The target is the amino-acid N-acetyltransferase from Thiothrix.

Target sequence: MHIEALTANSELEGLVDLCQLPSDDLYNPALQFFGIKRAGKLIAVIGLESYESVALLRSLAVLPDYRGLGLARRLVSFMEVQAAQQGVQELYLLTTTASNFFRALAYQLTERSQAPDCIQQTAQLIGLCPASALLLRKQLPIRTG

Starting binder sequence: MKELYILIYPYIGYEGKDEKGELRKYKGVDIYLIVDGKLYELASYDVLVEDPDYDEKIKEIEAIYEKLKEIVKKQ

Co-folded model of the target and the binder:
């Protein structure tokens, strides 16, 4: 079960939707997706919405039957390295139920008003995610080439 | 010119729940390859901290990590 680049399609939308995550803006050209397939079926996905030196980590979804196998952690760690390779210095994400998971990965709670304007103006922060969702932030290491 | 790099990151992870409802802890290493700017996950090795063979398995992971660090250092 290897990590591969994905193009947004109905299967990806369906997985995100099944996990009760916002799926109305998945064809935004700022988005990159990576996922894991088993026997040709998409079982886990993660998205990155990039704005030069900052990005929003989003659309992290794992099919219920494939949870507890470390897939979500592998996807987050992979996307962090991918984002750093692209020059991203800070990652942001919204979560309602997984704050302990992300805090264990060194994400820290932050105020929405403290995020860069490009992050604040994303569809996720404006309205697609609940107002009760916590905003978390992580500083990425500087990449030297 | 072809760029080829190996990235080796120790990690601590949490997933699943134990009998008390607390997240299960894992320790391990992620190994990535970069070829001409493209990132690939080569391998991810981990061990559950509560595994009865944890000490033996973590030593195996640490040995892999040290061996790969020496290979990368020679590049």
């Amino acid at each position: 079960m290897h990590i591969e680049a994905l193009t947004a399609n109905s299967e990806l939308e369906g997985l995100v939707d099944l996990c009760q995550l916002p799926s109305d803006d998945l064809y935004n050209p700022a988005l990159q997706f990576f996922g894991i397939k088993r026997a040709g079926k998409l079982i886990a996905v993660i998205g990155l919405e990039s704005y030069e030196s900052v990005a929003l980590l989003r659309s992290l979804a794992v099919l219920p039957d494939y949870r507890g196998l470390g897939l979500a952690r592998r996807l987050v760690s992979f996307m962090e390295v991918q984002a750093a390779q692209q020059g991203v210095q800070e990652l942001y994400l919204l979560t309602t139920t997984a704050s302990n998971f992300f805090r264990a990965l060194a994400y820290q709670l932050t105020e929405r008003s403290q995020a860069p304007d490009c992050i604040q103006q994303t569809a996720q922060l404006i309205g697609l995610c609940p107002a009760s969702a916590l905003l978390l932030r992580k500083q990425l290491p500087i990449r030297t080439g | 010119m072809k760029e080829l790099y190996i990235l080796i990151y120790p990690y601590i992870g949490y997933e699943g729940k134990d009998e008390k409802g607390e997240l299960r802890k894992y320790k391990g290493v992620d190994i990535y390859l970069i070829v001409d700017g493209k990132l690939y996950e080569l391998a991810s090795y981990d061990v559950l901290v509560e595994d009865p063979d944890y000490d033996e398995k973590i030593k195996e992971i640490e040995a892999i990590y040290e061996k790969l660090k020496e290979i990368v250092k020679k590049q």

All structures and binding outcomes described here are computed predictions, not measurements.

When Leu7Met and Glu41Arg are modeled together in the binder, the complex is greatly destabilized, and no reliable pose emerges. Leu7 only grazes the target, but Glu41, on strand 4, forms a salt bridge with target Arg74 and rests against target Ile3 and Phe78. Replacing that attraction with repulsion is the likelier cause, although neither mutation is tested alone.

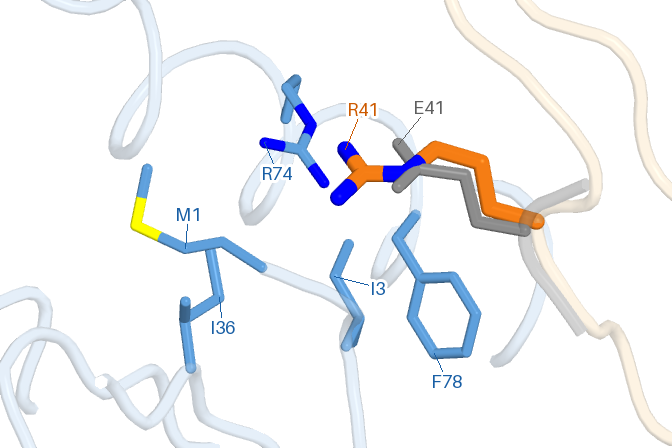
Glu41Arg laid onto the earlier pose near target Ile3, Arg74 and Phe78, with the old side chain gray, the new one orange and target residues blue. Throughout, dashed lines are the polar contacts of just the one model drawn; the text goes by what most predictions agree on, which may be fewer bonds.

With Tyr9Ile, Gly13Ala, Ile34Met and Glu41Lys, predicted binding is far weaker than for the starting design. The mutant has no dependable pose. Lysine again reverses the charge facing target Arg74, while isoleucine lacks the hydroxyl of Tyr9, a loop residue hydrogen-bonded to target Arg143. The packing of Ile34 on target Gln85 may also suffer.

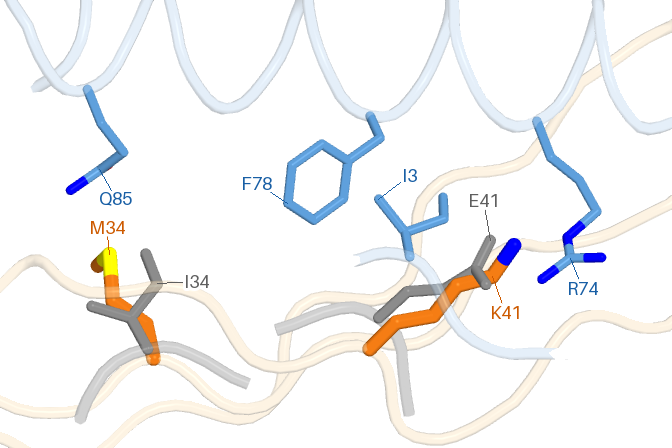
Glu41Lys and Ile34Met laid onto the earlier pose near target Ile3, Arg74, Phe78 and Gln85.

The Glu15Phe and Glu41Pro mutant is predicted to be highly detrimental, and its placement is uncertain. Glu15, on strand 2, hydrogen-bonds to the backbone of target Gly68 and Gly70, which a phenyl ring cannot do. Proline removes the charge at position 41 and may distort the strand.

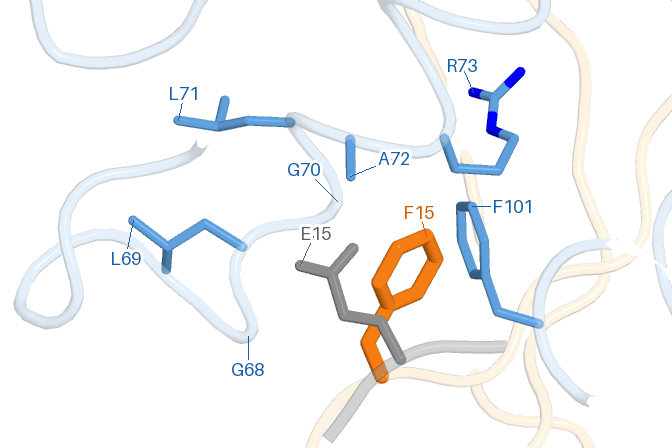
Glu15Phe laid onto the earlier pose near target Gly68, Gly70 and Arg73.

Modeling Tyr9Leu, Gly13Ala, Glu15Leu and Tyr32Met severely destabilizes the complex. No trustworthy pose remains, even with Glu41 intact. The leucines remove two hydrogen-bonding side chains, and methionine replaces the strand 3 ring that lies against target Phe78 and Val81. These effects cannot be separated.

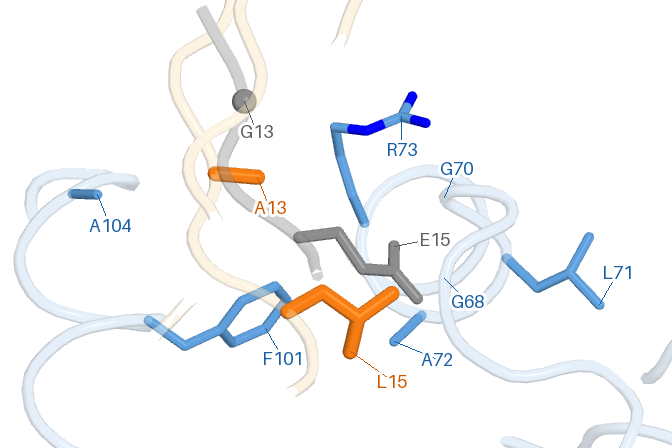
Glu15Leu and Gly13Ala near target Gly68, Gly70, Arg73 and Ala104.

With Tyr32His alone, computed binding is far weaker than for the starting design. This one mutation is enough to leave the pose unresolved. Histidine is aromatic but smaller and more polar than tyrosine, so it probably covers the hydrophobic surface of target Phe78 and Val81 poorly.

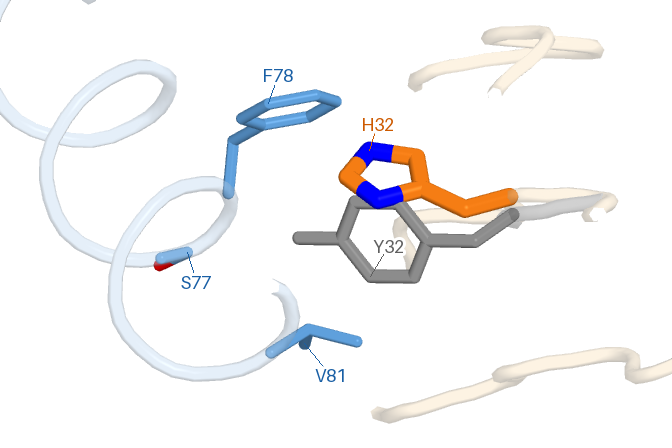
Tyr32His laid onto the earlier pose near target Ser77, Phe78 and Val81.

The combination of Ile34Gln, Leu39Met, Glu41Arg and Ser44Asn is predicted to be very unfavorable, with no settled pose. Besides reversing the charge at position 41, it alters Ile34 and Leu39, which together cover target Phe78, Val81, Gln82 and Gln85. It also replaces Ser44, a hydrogen-bond partner of target Arg73. Any of these changes could contribute.

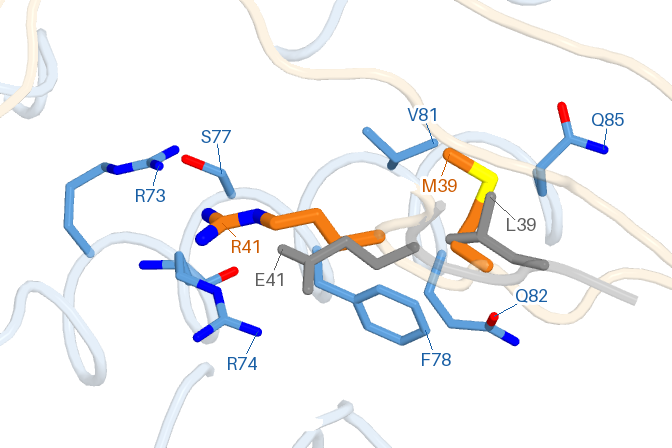
Leu39Met and Glu41Arg laid onto the earlier pose near target Arg74, Phe78, Val81 and Gln82.

When Glu15Asp, Ile34Val, Tyr40Arg and Glu41Asp are modeled, the complex is destabilized, though it keeps a defined pose. Asp41 retains the salt bridge to target Arg74 and adds a hydrogen bond to the backbone of target Ile3, consistent with a preference for an acid here. However, the shorter Asp15 and Val34 hardly reach their target partners, and binder Ser44 loses its contacts with both nearby arginines. Position 40 remains peripheral. The starting sequence is still the best design so far.

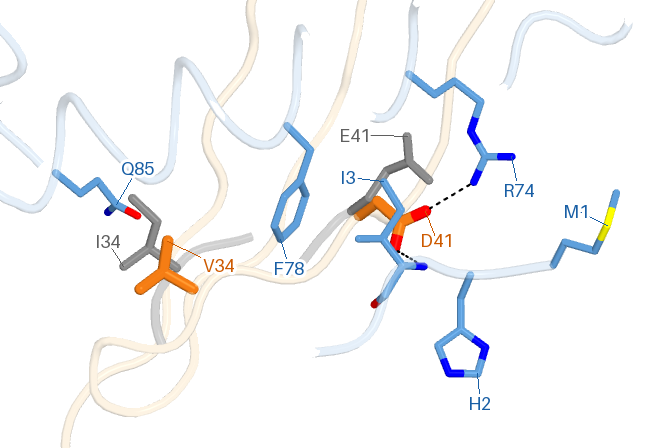
Glu41Asp and Ile34Val near target Ile3, Arg74, Phe78 and Gln85.

With Tyr5Lys, Tyr11Leu, Gly13Asp and Val29Trp, predicted binding is far stronger, and all four mutations are carried forward. None of the new side chains makes a substantial contact: Lys5 and Leu11 have no steady partner, Asp13 brushes target Ala104, and Trp29 brushes target Arg73. The pose shifts, however. Tyr11 no longer holds target Arg73, and binder Tyr14 now lies against that arginine and target Leu105. Binder Ser44 moves its hydrogen bond to target Arg74, while Glu15 loses its bond to target Gly70. The gain may come from this reseating, but no single mutation can be credited.

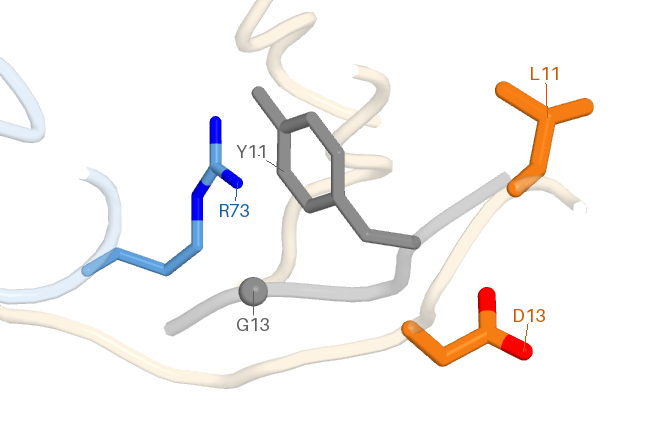
Tyr11Leu and Gly13Asp shown with target Arg73.

On this new background, Tyr32Ser is predicted to be strongly detrimental, leaving no reliable pose. Serine keeps a hydroxyl but has no ring to cover target Phe78 and Val81. Together with the histidine mutant, this suggests that position 32 needs a large, mostly nonpolar surface.

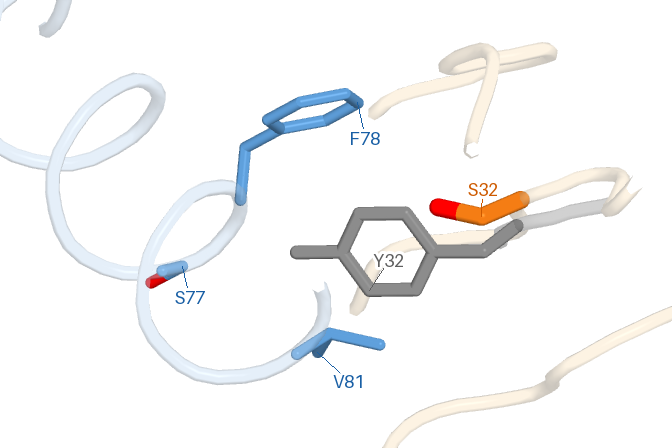
Tyr32Ser laid onto the earlier pose near target Ser77, Phe78 and Val81.

When Tyr40Ile is modeled, the complex is stabilized, and this mutant becomes the best design so far. Both side chains only skim target Phe78, so the contacts do not explain the gain. Isoleucine suits β-strands and might steady strand 4 between Leu39 and Glu41.

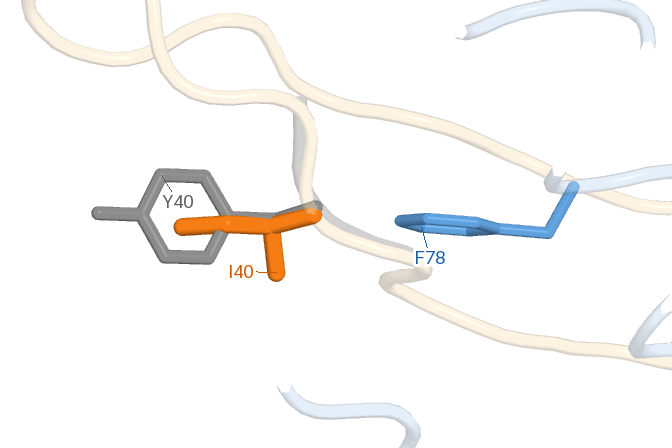
Tyr40Ile beside target Phe78.

With Ile12Ala, Lys20Asn, Trp29Val and Asp30Asn, computed binding is far weaker than for the best design so far. Asp30, on strand 3, forms a salt bridge with target Arg73, whereas neutral Asn30 hydrogen-bonds to target Ser77 instead. Val29 loses its light touch on Arg73, and position 20 has no steady contact either way. New packing by Ala12 on target Leu105 and by Leu11 on target Arg73 and Ser77 does not compensate. The lost charge pair is a plausible cause, though it is not isolated.

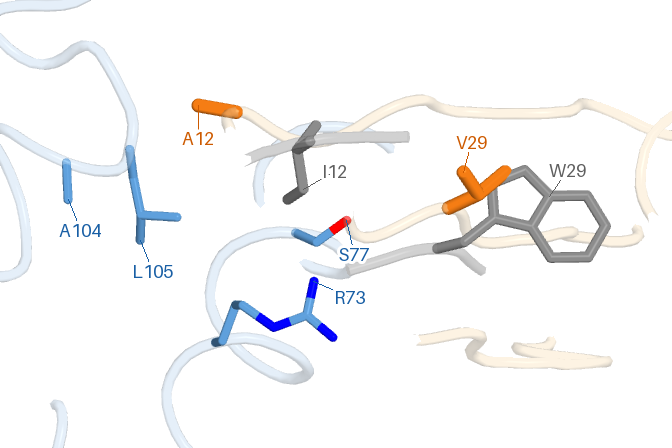
Ile12Ala and Trp29Val near target Arg73, Ser77, Ala104 and Leu105.

The Leu7Val, Ile12Val, Asp18Glu and Asp46Asn mutant is predicted to be a large setback. The first three positions have only marginal contacts, but Asp46, on strand 4, makes a second salt bridge with target Arg73, which Asn46 reduces to a hydrogen bond. The pose shifts, separating binder Tyr9 from target Val81 and binder Tyr14 from target Leu105. This again suggests that Arg73 is best met by acids, with the same caveat about accompanying mutations.

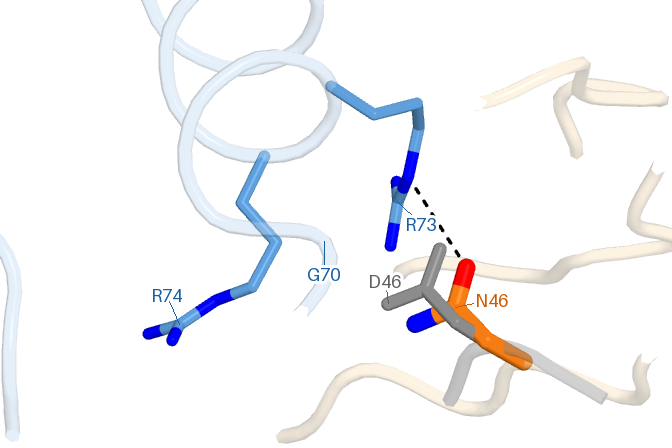
Asp46Asn near target Gly70, Arg73 and Arg74.

Modeling Asp13Lys greatly destabilizes the complex. Asp13, on strand 2, has little direct contact, but the longer lysine reaches target Arg73 and brings two positive charges together. The binder shifts, Tyr14 leaves target Arg73 and Leu105 for Ala104, and Ser44 loses its bond to target Arg74. Repulsion is the likely explanation.

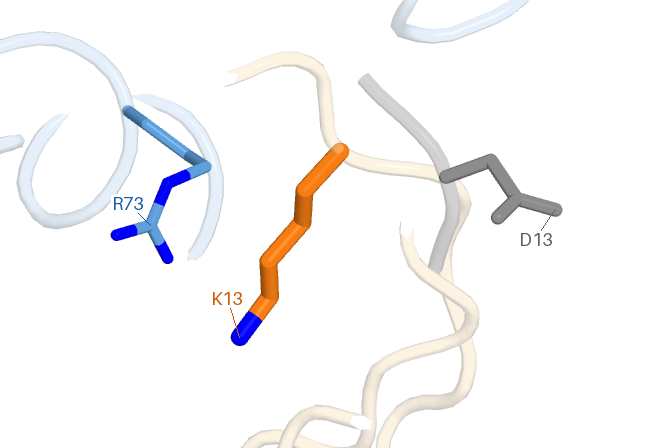
Asp13Lys beside target Arg73.

With Leu39Tyr, predicted binding is far weaker than for the best design so far. Leu39 nestles among target Phe78, Val81 and Gln82. Tyrosine keeps only Val81 of these, reaching instead to target Gln85 and hydrogen-bonding to target Arg143. Binder Ile34 loses its packing on Gln85, and Glu41 its packing on target Ile3. The ring appears too large for this site, and new contacts along strand 2 do not offset the disruption.

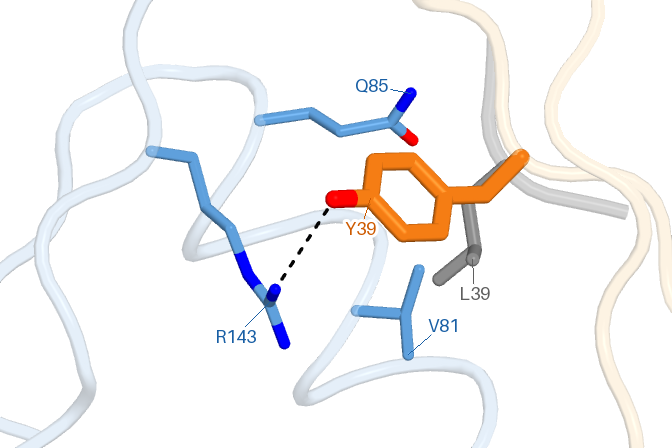
Leu39Tyr near target Val81, Gln85 and Arg143, with the old binder laid onto the new pose.

Tyr9Gln is predicted to be detrimental. The loop tyrosine rests on target Val81, whereas glutamine finds no steady partner. Hydrogen bonds appear from binder Tyr32 to the backbone of target Phe78 and from the backbone of binder Tyr45 to target Arg73, but they apparently do not repay the lost hydrophobic contact.

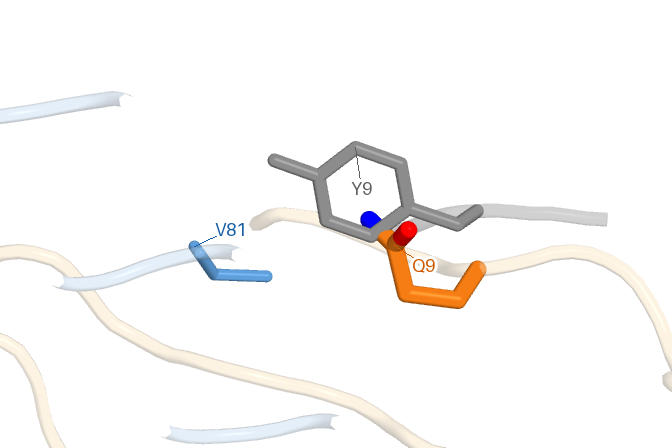
Tyr9Gln beside target Val81.

When Asp13Phe and Gly16Ser are modeled, the complex is stabilized, and both mutations are kept. Phe13 only grazes target Ala104, as aspartate did, so position 13 does not appear to require a negative charge. Ser16 lightly touches target Phe101. Binder Tyr14 moves from target Leu105 to Phe101, Ile12 takes over the packing on Leu105, and Glu19 meets target Asp65. Both new residues favor β-structure more than those they replace, so a better-seated strand 2 may underlie the gain.

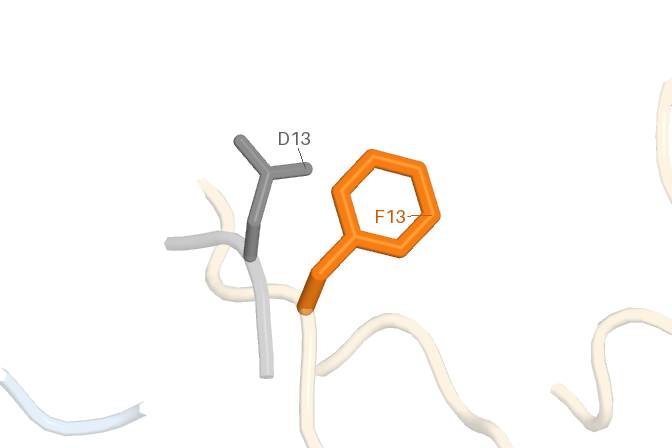
Asp13Phe, with no target residue close enough to be drawn.

This last mutant is the best overall, with a confidently modeled interface and far stronger predicted binding than the starting design. Its net mutations are Tyr5Lys, Tyr11Leu, Gly13Phe, Gly16Ser, Val29Trp and Tyr40Ile.

Final binder sequence: MKELKILIYPLIFYESKDEKGELRKYKGWDIYLIVDGKLIELASYDVLVEDPDYDEKIKEIEAIYEKLKEIVKKQ

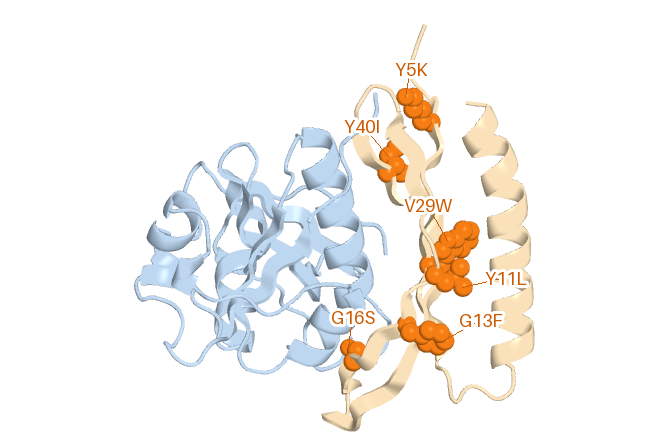
The final complex, with the target pale blue, the binder pale orange and side chains that differ from the start as orange spheres.

The predictions favor a binder that covers the hydrophobic helical patch at target Phe78 and Val81 and meets the neighboring arginines with acids. Single mutations give the clearest support to a large aromatic residue at binder position 32, a compact aliphatic one at 39 and a ring at 9. Ile34 extends this packing to target Gln85. Evidence from combined mutations favors Asp30 and Asp46 against target Arg73, and Glu41 against target Arg74, which Ser44 also hydrogen-bonds. On strand 2, Tyr14 covers target Arg73 and Phe101, and Ile12 covers target Leu105.

The predictions disfavor positive charges at binder positions 13 and 41, neutralized salt bridges, smaller polar residues at 9 or 32, and a bulky ring at 39. Every predicted gain leaves the central packing residues and salt-bridging acids in place and comes from new side chains that make little or no direct contact with the target.